# Designing an antibody Fv against a DPANN ATP-cone domain-containing protein

Target sequence: MVKVVKKGGKKEAFVPKKIRTSVQMAAKEAGMAPRQIGDLIEDVAEPVIKLYSKRRVVKTADLRRSLLGRLDRKAKKVSAAWRRHERKRKKK

Starting Fv, with heavy (H:) and light (L:) chains each numbered sequentially: VH: QVQLLESGGKLVKPGGSLRLSCAASGFTISNYNMIWIRQAPGKGLEWISYIIRRRPIEIYADSLMGRFTISRDNAKNSLYLQMNSLRTEDTAVYYCAREGPTYSGYGHRHYYIDHWGQGTLVTVSS VL: DIVMTQSPLSLPVTPGEPASISCRSSQSLLNKYGYNDLEWYLQKPGQSPQLLIYLASKRYSGVPDRFSGSGSGTDFTLKISRVEAEDAGVYYCMQNMYSDSTFGGGTKVEIK

Predicted starting complex, target first:
Amino acid sequence: MVKVVKKGGKKEAFVPKKIRTSVQMAAKEAGMAPRQIGDLIEDVAEPVIKLYSKRRVVKTADLRRSLLGRLDRKAKKVSAAWRRHERKRKKK
Amino acid sequence: QVQLLESGGKLVKPGGSLRLSCAASGFTISNYNMIWIRQAPGKGLEWISYIIRRRPIEIYADSLMGRFTISRDNAKNSLYLQMNSLRTEDTAVYYCAREGPTYSGYGHRHYYIDHWGQGTLVTVSS
Amino acid sequence: DIVMTQSPLSLPVTPGEPASISCRSSQSLLNKYGYNDLEWYLQKPGQSPQLLIYLASKRYSGVPDRFSGSGSGTDFTLKISRVEAEDAGVYYCMQNMYSDSTFGGGTKVEIK
């Protein structure tokens, strides 16, 4: 059973749906159409899920780095939307 | 032969709920993006919702404001639309449609909506 | 949202004559692979829509070659070289490159 370690040391269950949803929301915010969002999930989210589902513990930072690295190559507008969302949360 | 058959459209009062069904035959529903599109009487076409092929990823038009839920039942080869908090402006013919990949040579995926059902009429009125 | 603007709104045509329908997108539909992500649909009277053209210029299987699509970027055209009675109906362009997917307002082709 895979655990995700948050920045404060708290552990949570590894939930693939959360990863897919995060990519979906960033893609929609970037204006990506439904047909492309589905392809992005298969090309970005699923490889990350497969990579980390074999581990006992995964750091949130490692998941983020893997997802954003892939988005930067495949869909720069989506990774930009992701980073804008993060900046907005910090300025609240 | 590919067919899509919608059902469940009827008269409902504002604030009511209704579930639409779409039975698919001649293809495996989970291999295609599935779509609800509506057309108000005398008006144009409006996209409502997608459910993505292979994955249960649902995407909705912003105008729905969380009132509708799309779902797929692979065992029954069927698509559904749960409509809640219905308003008079939801009065329309509701179409079920499929959107499948086609490929240009180099493996570039392209999509188009190649089959539409006959539609089912939802009327929201006092 | 991307606005899809069609003209004319109504197009009366004599059988055997050509017809031309315009569609303009508020943003470019040219994708990163060099294709224009623009589709054309026909809704005949009393029927559900049917696909005519995809990727701006490619005819769907079974669509007669009197239908042709052209254009790039923001400006697209559907042409019918010789209109037949069964071509009557409302023609819609659609973009599905940007969310939310949007249709043009429609062009009603009427046979005189």

All structures and outcomes here are computed rather than measured, so real binding may differ.

## H:I57V and L:S99G

With H:I57V and L:S99G, predicted affinity rises. In CDR-H2, H:Ile57 packs against target Gln24 and Ile41, whereas the shorter valine rests on Arg20. In CDR-L3, L:Gly99 keeps the serine's main-chain hydrogen bond to target Gly31, which needs no side chain. L:Asn96 gains a backbone hydrogen bond with Gln36, while L:Lys32 loses its bond to the Lys74 backbone. Smaller residues may let the loops settle more comfortably. This variant becomes the parent.

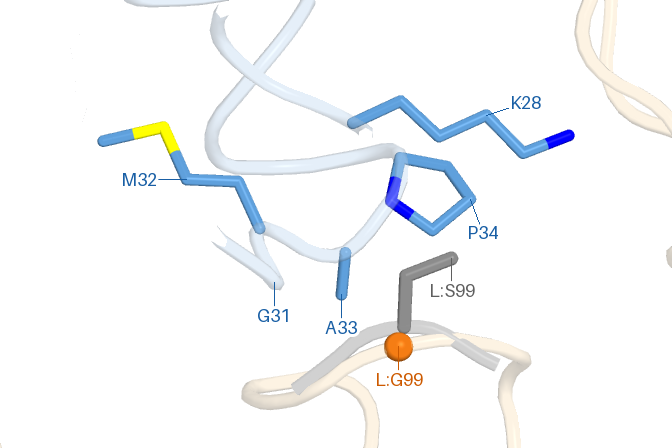
L:S99G near target Lys28 and Gly31 to Pro34, with the old side chain gray, the new one orange and the target blue. Dashes in these pictures mark polar contacts in a single prediction; the text goes by what most predictions agree on, which may be fewer bonds.

## H:R53N and L:G99L

Predicted binding with H:R53N and L:G99L is far weaker. In the parent, H:Arg53 of CDR-H2 only grazes target Glu42, and L:Gly99 bonds to Gly31. The model cannot place the variant reliably, so its contacts are unknown. Leucine may crowd the close backbone approach, and asparagine removes a positive charge near an acidic surface. The parent stays.

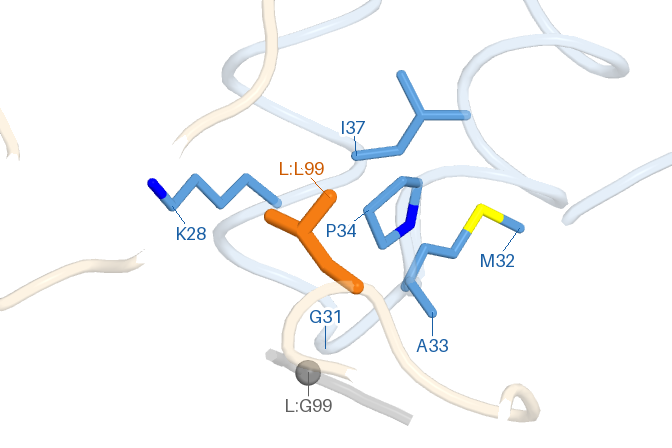
L:G99L laid onto the parent's pose, near target Lys28, Gly31 to Pro34 and Ile37.

## H:R55L and H:P101R

The variant carrying H:R55L and H:P101R is predicted to bind better. H:Arg55 in CDR-H2 forms salt bridges with target Glu42 and Glu46, but also lies near the like-charged Arg20. Leucine keeps the packing on Glu46 without that repulsion.

In CDR-H3, H:Pro101 has no steady contact, whereas H:Arg101 pairs with Glu42. H:Arg53 now does so too, and H:Pro56 packs on Arg20. The likely benefit is that positive charge moves away from Arg20 while still meeting Glu42. Both replacements are carried forward.

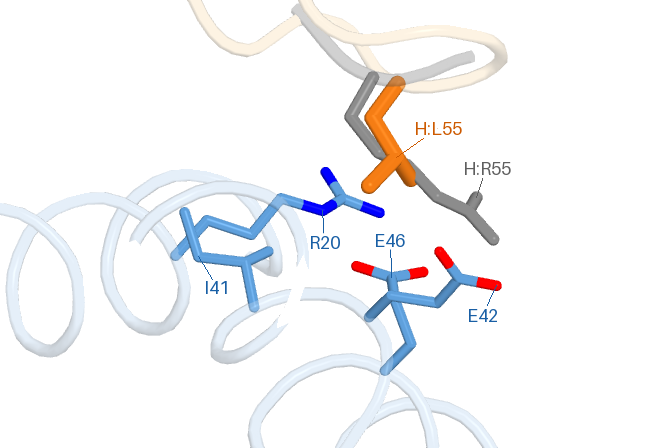
H:R55L with target Arg20, Ile41, Glu42 and Glu46.

## H:R53H and H:Y111V

Together, H:R53H and H:Y111V are predicted to destabilize the complex severely. The mostly neutral histidine packs on and hydrogen-bonds to target Glu42, giving up the arginine's salt bridge. H:Tyr111 in CDR-H3 lies against Arg35 and Asp39 and hydrogen-bonds to the latter; valine, short and without a hydroxyl, reaches only Arg35. H:Arg109 also stops packing on Asp39. A poorer hold on these acids probably explains the drop, and neither replacement is kept.

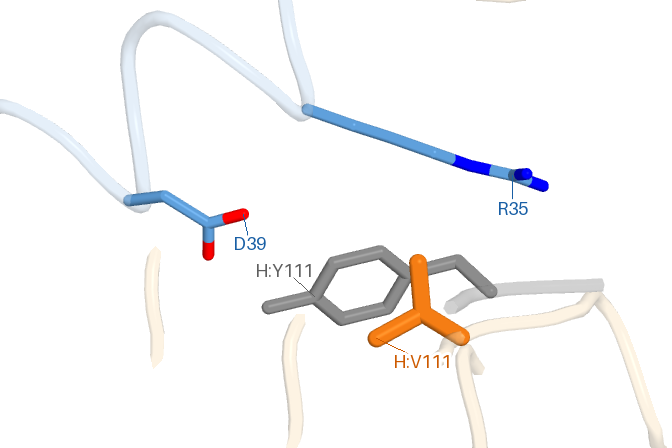
H:Y111V with target Arg35 and Asp39.

## H:L55Y, L:N96S and L:G99S

The combination of H:L55Y, L:N96S and L:G99S is strongly disfavored by the calculation. H:Tyr55 packs on target Gln24 and Ile41 instead of Glu46. In CDR-L3, L:Ser96 trades packing on Arg35 for a backbone hydrogen bond, and L:Ser99 loses the Gly31 bond, merely brushing Pro34 and Arg35.

H:Arg53 gains a salt bridge to Asp39, but the contacts of H:Pro56 with Arg20, H:Tyr60 with Lys28 and L:Asp37 with Arg35 disappear. The starting design makes the Gly31 bond with serine, so that residue alone is an unconvincing culprit. The parent is retained.

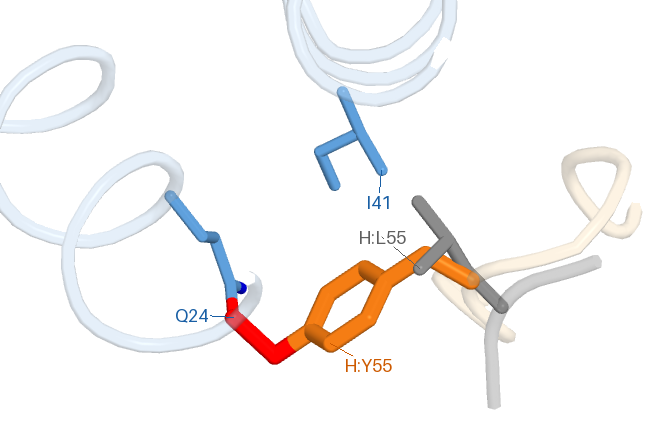
H:L55Y near target Gln24 and Ile41, with the parent laid onto the new pose.

## H:R101N and L:Y98E

Introducing H:R101N and L:Y98E makes predicted affinity fall sharply. H:Asn101, shorter and uncharged, has no steady contact to replace the salt bridge with target Glu42. In CDR-L3, L:Glu98 packs on Ala33, which the tyrosine only skims.

The pose shifts: H:Trp47 and H:Tyr50 leave Pro34, H:Ile52 slides from Gly38 to Pro34 and Arg35, and H:Arg53 moves against Gly38. The lost salt bridge may help hold the parent's orientation, though the added acid could also matter. The variant is dropped.

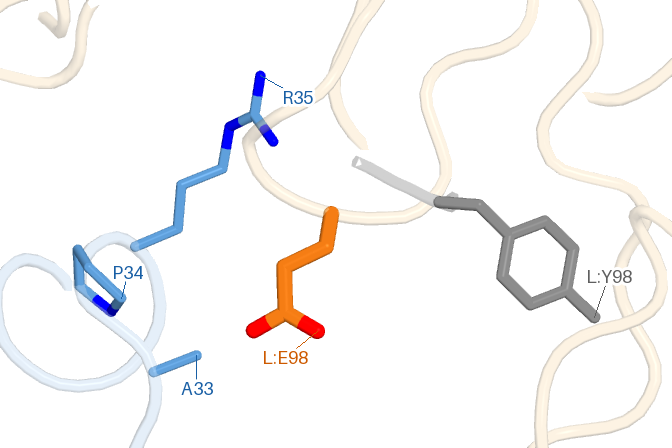
L:Y98E near target Ala33, Pro34 and Arg35, with the parent laid onto the new pose.

## H:Y50Q and H:E99F

With H:Y50Q and H:E99F, the Fv is predicted to bind much worse. H:Tyr50 in CDR-H2 packs on target Pro34 and Arg35, and H:Glu99 in CDR-H3 forms a salt bridge with Arg35. Neither new residue keeps a steady contact, plausibly because glutamine lacks the ring and phenylalanine the charge.

In the shifted pose, H:Trp47 leaves Pro34, H:Leu55 leaves Glu46 and H:Ile52 moves from Gly38 to Pro34. H:Arg53 pairs with Asp39, but H:Arg54 comes near the like-charged Arg20. The parent stands.

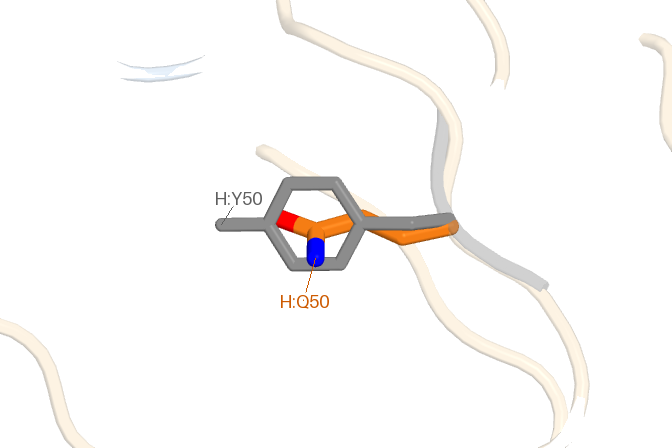
H:Y50Q with the parent laid onto the new pose and no target residue close enough to draw.

## H:I59T and H:R109Y

Pairing H:I59T with H:R109Y leaves predicted binding much weaker. H:Ile59 in CDR-H2 gives hydrophobic cover to target Pro34 and Ile37; the smaller, polar threonine makes no lasting contact. H:Arg109 in CDR-H3 forms salt bridges with Asp39 and Asp43. In a different pose, tyrosine packs on those acids and Gln36, hydrogen-bonding to Asp43 and, through backbone, to Gln36. These neutral contacts apparently cannot make up for the lost charge and packing, so the parent remains.

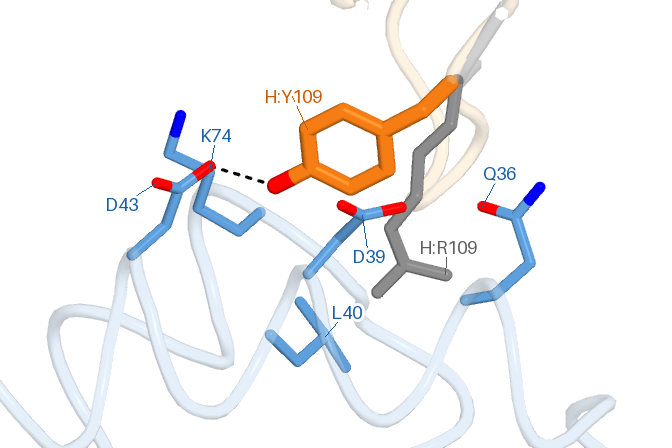
H:R109Y near target Gln36, Asp39, Leu40, Asp43 and Lys74, with the parent laid onto the new pose.

## H:E58Y and L:E39D

For H:E58Y with L:E39D, predicted affinity falls a long way. H:Tyr58 in CDR-H2 preserves the glutamate's backbone hydrogen bond to target Gln24. In CDR-L1, however, L:Asp39 loses the salt bridge that L:Glu39 makes with Arg35. Aspartate has the same charge but is one methylene shorter, so reach is the likely problem, although the tyrosine may contribute. Neither is adopted.

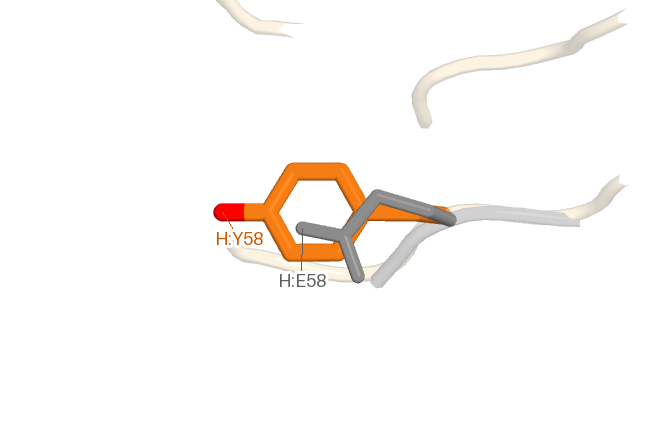
H:E58Y, with no target residue near enough to be drawn.

## L:N96T and L:Y98F

L:N96T and L:Y98F leave predicted affinity about the same. Threonine keeps the packing on target Arg35, adds a hydrogen bond to it and makes a backbone bond with Gln36. Phenylalanine, like tyrosine, only skims Gly31 and Ala33. H:Tyr111 gains a backbone bond with Arg35, while L:Asp37 loses its salt bridge there. Gains and losses seem to cancel, and the parent is unchanged.

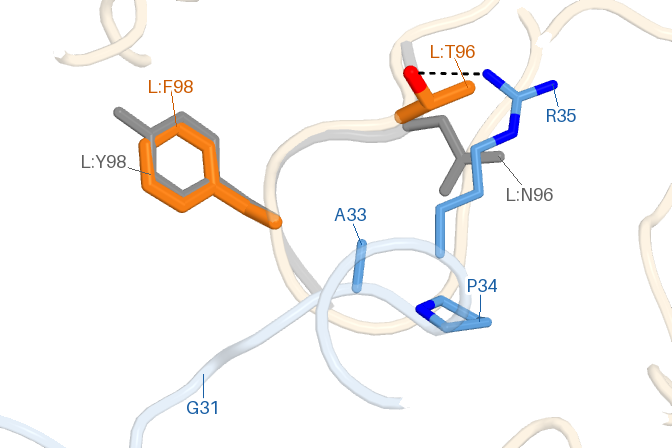
L:N96T and L:Y98F with target Gly31, Ala33, Pro34 and Arg35.

## H:P56Y, L:K32L and L:E39R

H:P56Y, L:K32L and L:E39R are predicted to destabilize the complex greatly. H:Tyr56 in CDR-H2 packs on target Lys17 rather than Arg20, and L:Leu32 in CDR-L1 loses the lysine's faint contact with Lys74. L:Arg39 gives up the Arg35 salt bridge, and its reversed charge probably repels that residue.

The pose moves, breaking the contacts of H:Trp47 with Pro34, H:Ile52 with Gly38 and H:Glu58 with Gln24. New ones with Arg35, Asp39 and Ile41 evidently do not compensate. The parent stays.

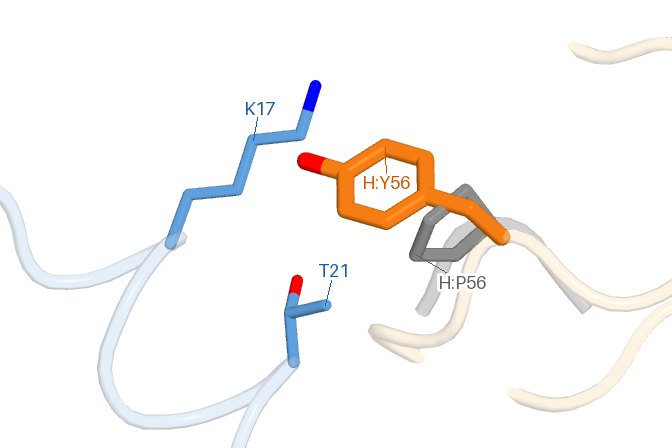
H:P56Y near target Lys17 and Thr21, with the parent laid onto the new pose.

## H:E99D, L:N96S and L:S101P

The set H:E99D, L:N96S and L:S101P is favored by the calculation. H:Asp99 no longer packs on target Arg35 but keeps the salt bridge, so here a shorter acid still reaches. L:Ser96 retains packing on Arg35 and makes a backbone hydrogen bond with Gln36. In CDR-L3, L:Pro101 packs on Pro34, which serine only grazes, and may also stiffen the loop.

L:Asp37 loses its Arg35 salt bridge. Fuller cover of Pro34 is a plausible source of the gain, but no replacement is tested alone. This is the new parent.

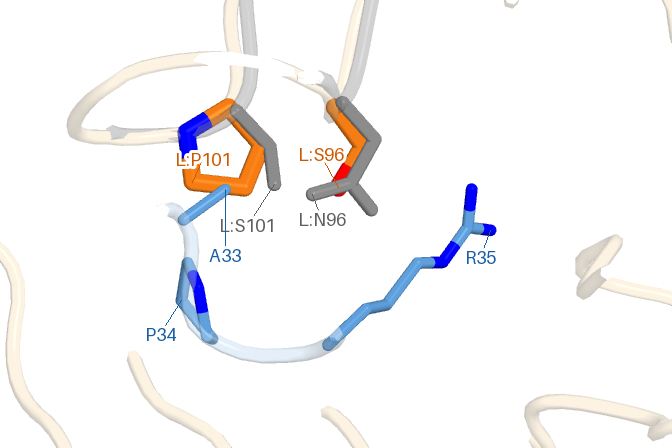
L:N96S and L:S101P with target Ala33, Pro34 and Arg35.

## L:D37L and L:Y98H

With L:D37L and L:Y98H, predicted binding hardly changes. L:Asp37 in CDR-L1 is by now only marginally in touch with target Arg35 and Gln36, and leucine just brushes Gln36. L:His98 stays as peripheral as tyrosine. L:Ser96 swaps its Gln36 bond for one to Arg35, and L:Lys32 regains the Lys74 backbone. Neither replaced side chain appears to carry much, and the parent is kept.

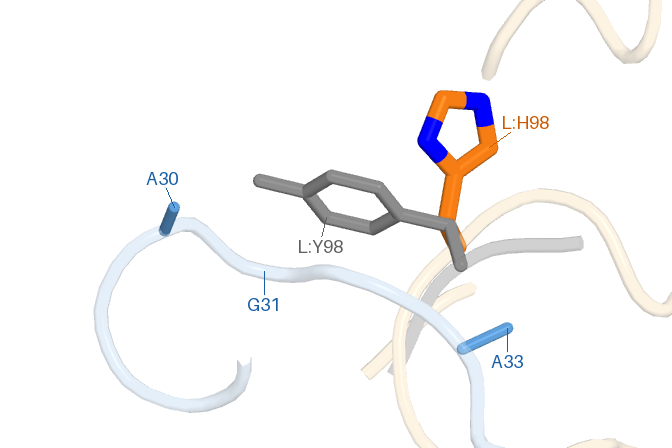
L:Y98H with target Ala30, Gly31 and Ala33.

## H:I52V, H:P56D and H:E58T

The CDR-H2 replacements H:I52V, H:P56D and H:E58T are neither favored nor disfavored by the calculation. Valine still packs on target Gly38, and threonine keeps the backbone bond to Gln24. Position 56 exchanges a glancing contact with Arg20 for one with Lys17. The main interactions survive, which probably explains the tie. The parent remains.

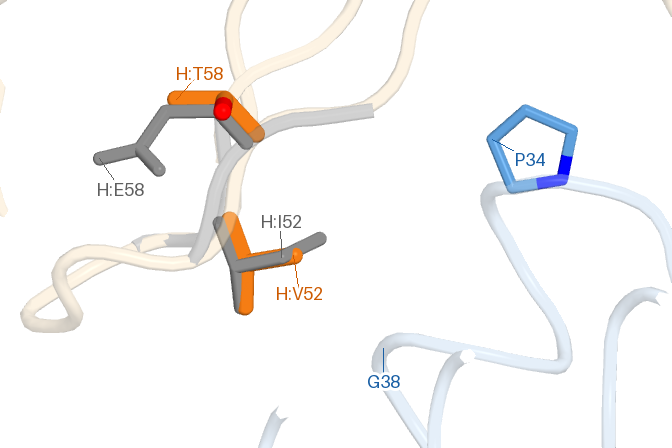
H:I52V and H:E58T with target Pro34 and Gly38.

## H:L55Y, L:D37N and L:Y98R

Combining H:L55Y, L:D37N and L:Y98R gives much the same predicted affinity. This time H:Tyr55 keeps target Glu46 and adds Arg20, so tyrosine can fit here. L:Asn37 has no steady contact, and L:Arg98 packs on Gly31 but approaches the like-charged Lys77. H:Pro56 and H:Glu58 gain a backbone bond and a salt bridge, respectively, with Lys17, and H:Val57 packs on Gln24. Repulsion may offset these gains, and the variant is not adopted.

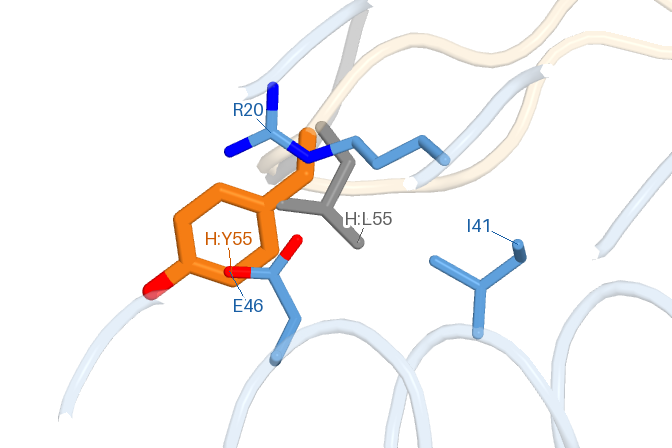
H:L55Y with target Arg20, Ile41 and Glu46.

## The resulting design

The best design carries H:R55L, H:I57V, H:E99D, H:P101R, L:N96S, L:S99G and L:S101P. It is predicted to bind far better than the start, with a confidently modelled interface.

Final sequences: VH: QVQLLESGGKLVKPGGSLRLSCAASGFTISNYNMIWIRQAPGKGLEWISYIIRRLPVEIYADSLMGRFTISRDNAKNSLYLQMNSLRTEDTAVYYCARDGRTYSGYGHRHYYIDHWGQGTLVTVSS VL: DIVMTQSPLSLPVTPGEPASISCRSSQSLLNKYGYNDLEWYLQKPGQSPQLLIYLASKRYSGVPDRFSGSGSGTDFTLKISRVEAEDAGVYYCMQSMYGDPTFGGGTKVEIK

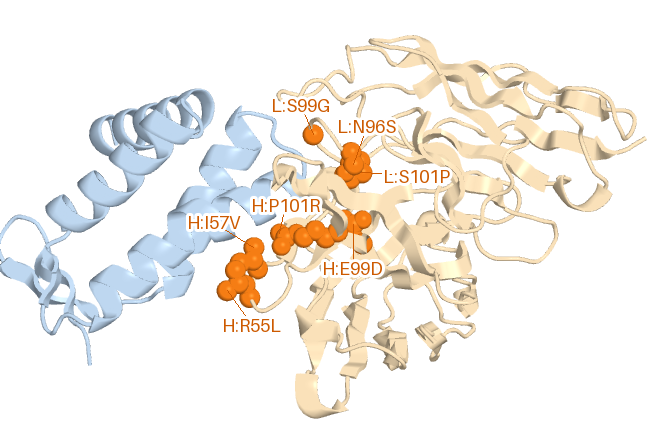
The final complex, with the target pale blue, the binder pale orange and side chains that differ from the start as orange spheres.

## What this target wants

Because replacements come in groups, individual preferences are inferences. The predictions favor a binder built around the target helix running from Pro34 to Glu46. Pro34 wants aromatic and hydrophobic cover, supplied by framework H:Trp47 along with H:Tyr50, H:Ile59 and L:Pro101. Arg35 wants acids that reach it: glutamate at L:39 and aspartate or glutamate at H:99, with H:Tyr111 and a small polar residue at L:96 alongside.

Along the acidic stretch of Asp39, Glu42 and Asp43, the calculation favors arginines at H:53, H:101 and H:109, plus the hydrogen bond from H:Tyr111. Near Arg20 it prefers uncharged packing, such as H:Leu55 and H:Val57. Isoleucine or valine at H:52 covers Gly38, and glycine at L:99 suits the backbone approach to Gly31. At the edge, H:Asp62 pairs with Lys28, while H:56, H:58, L:37 and L:98 tolerate some variation.

The predictions argue against shortening or reversing L:Glu39, removing the arginines facing the acidic stretch, stripping cover from Pro34, adding bulk at L:99 and placing positive charge beside Arg20.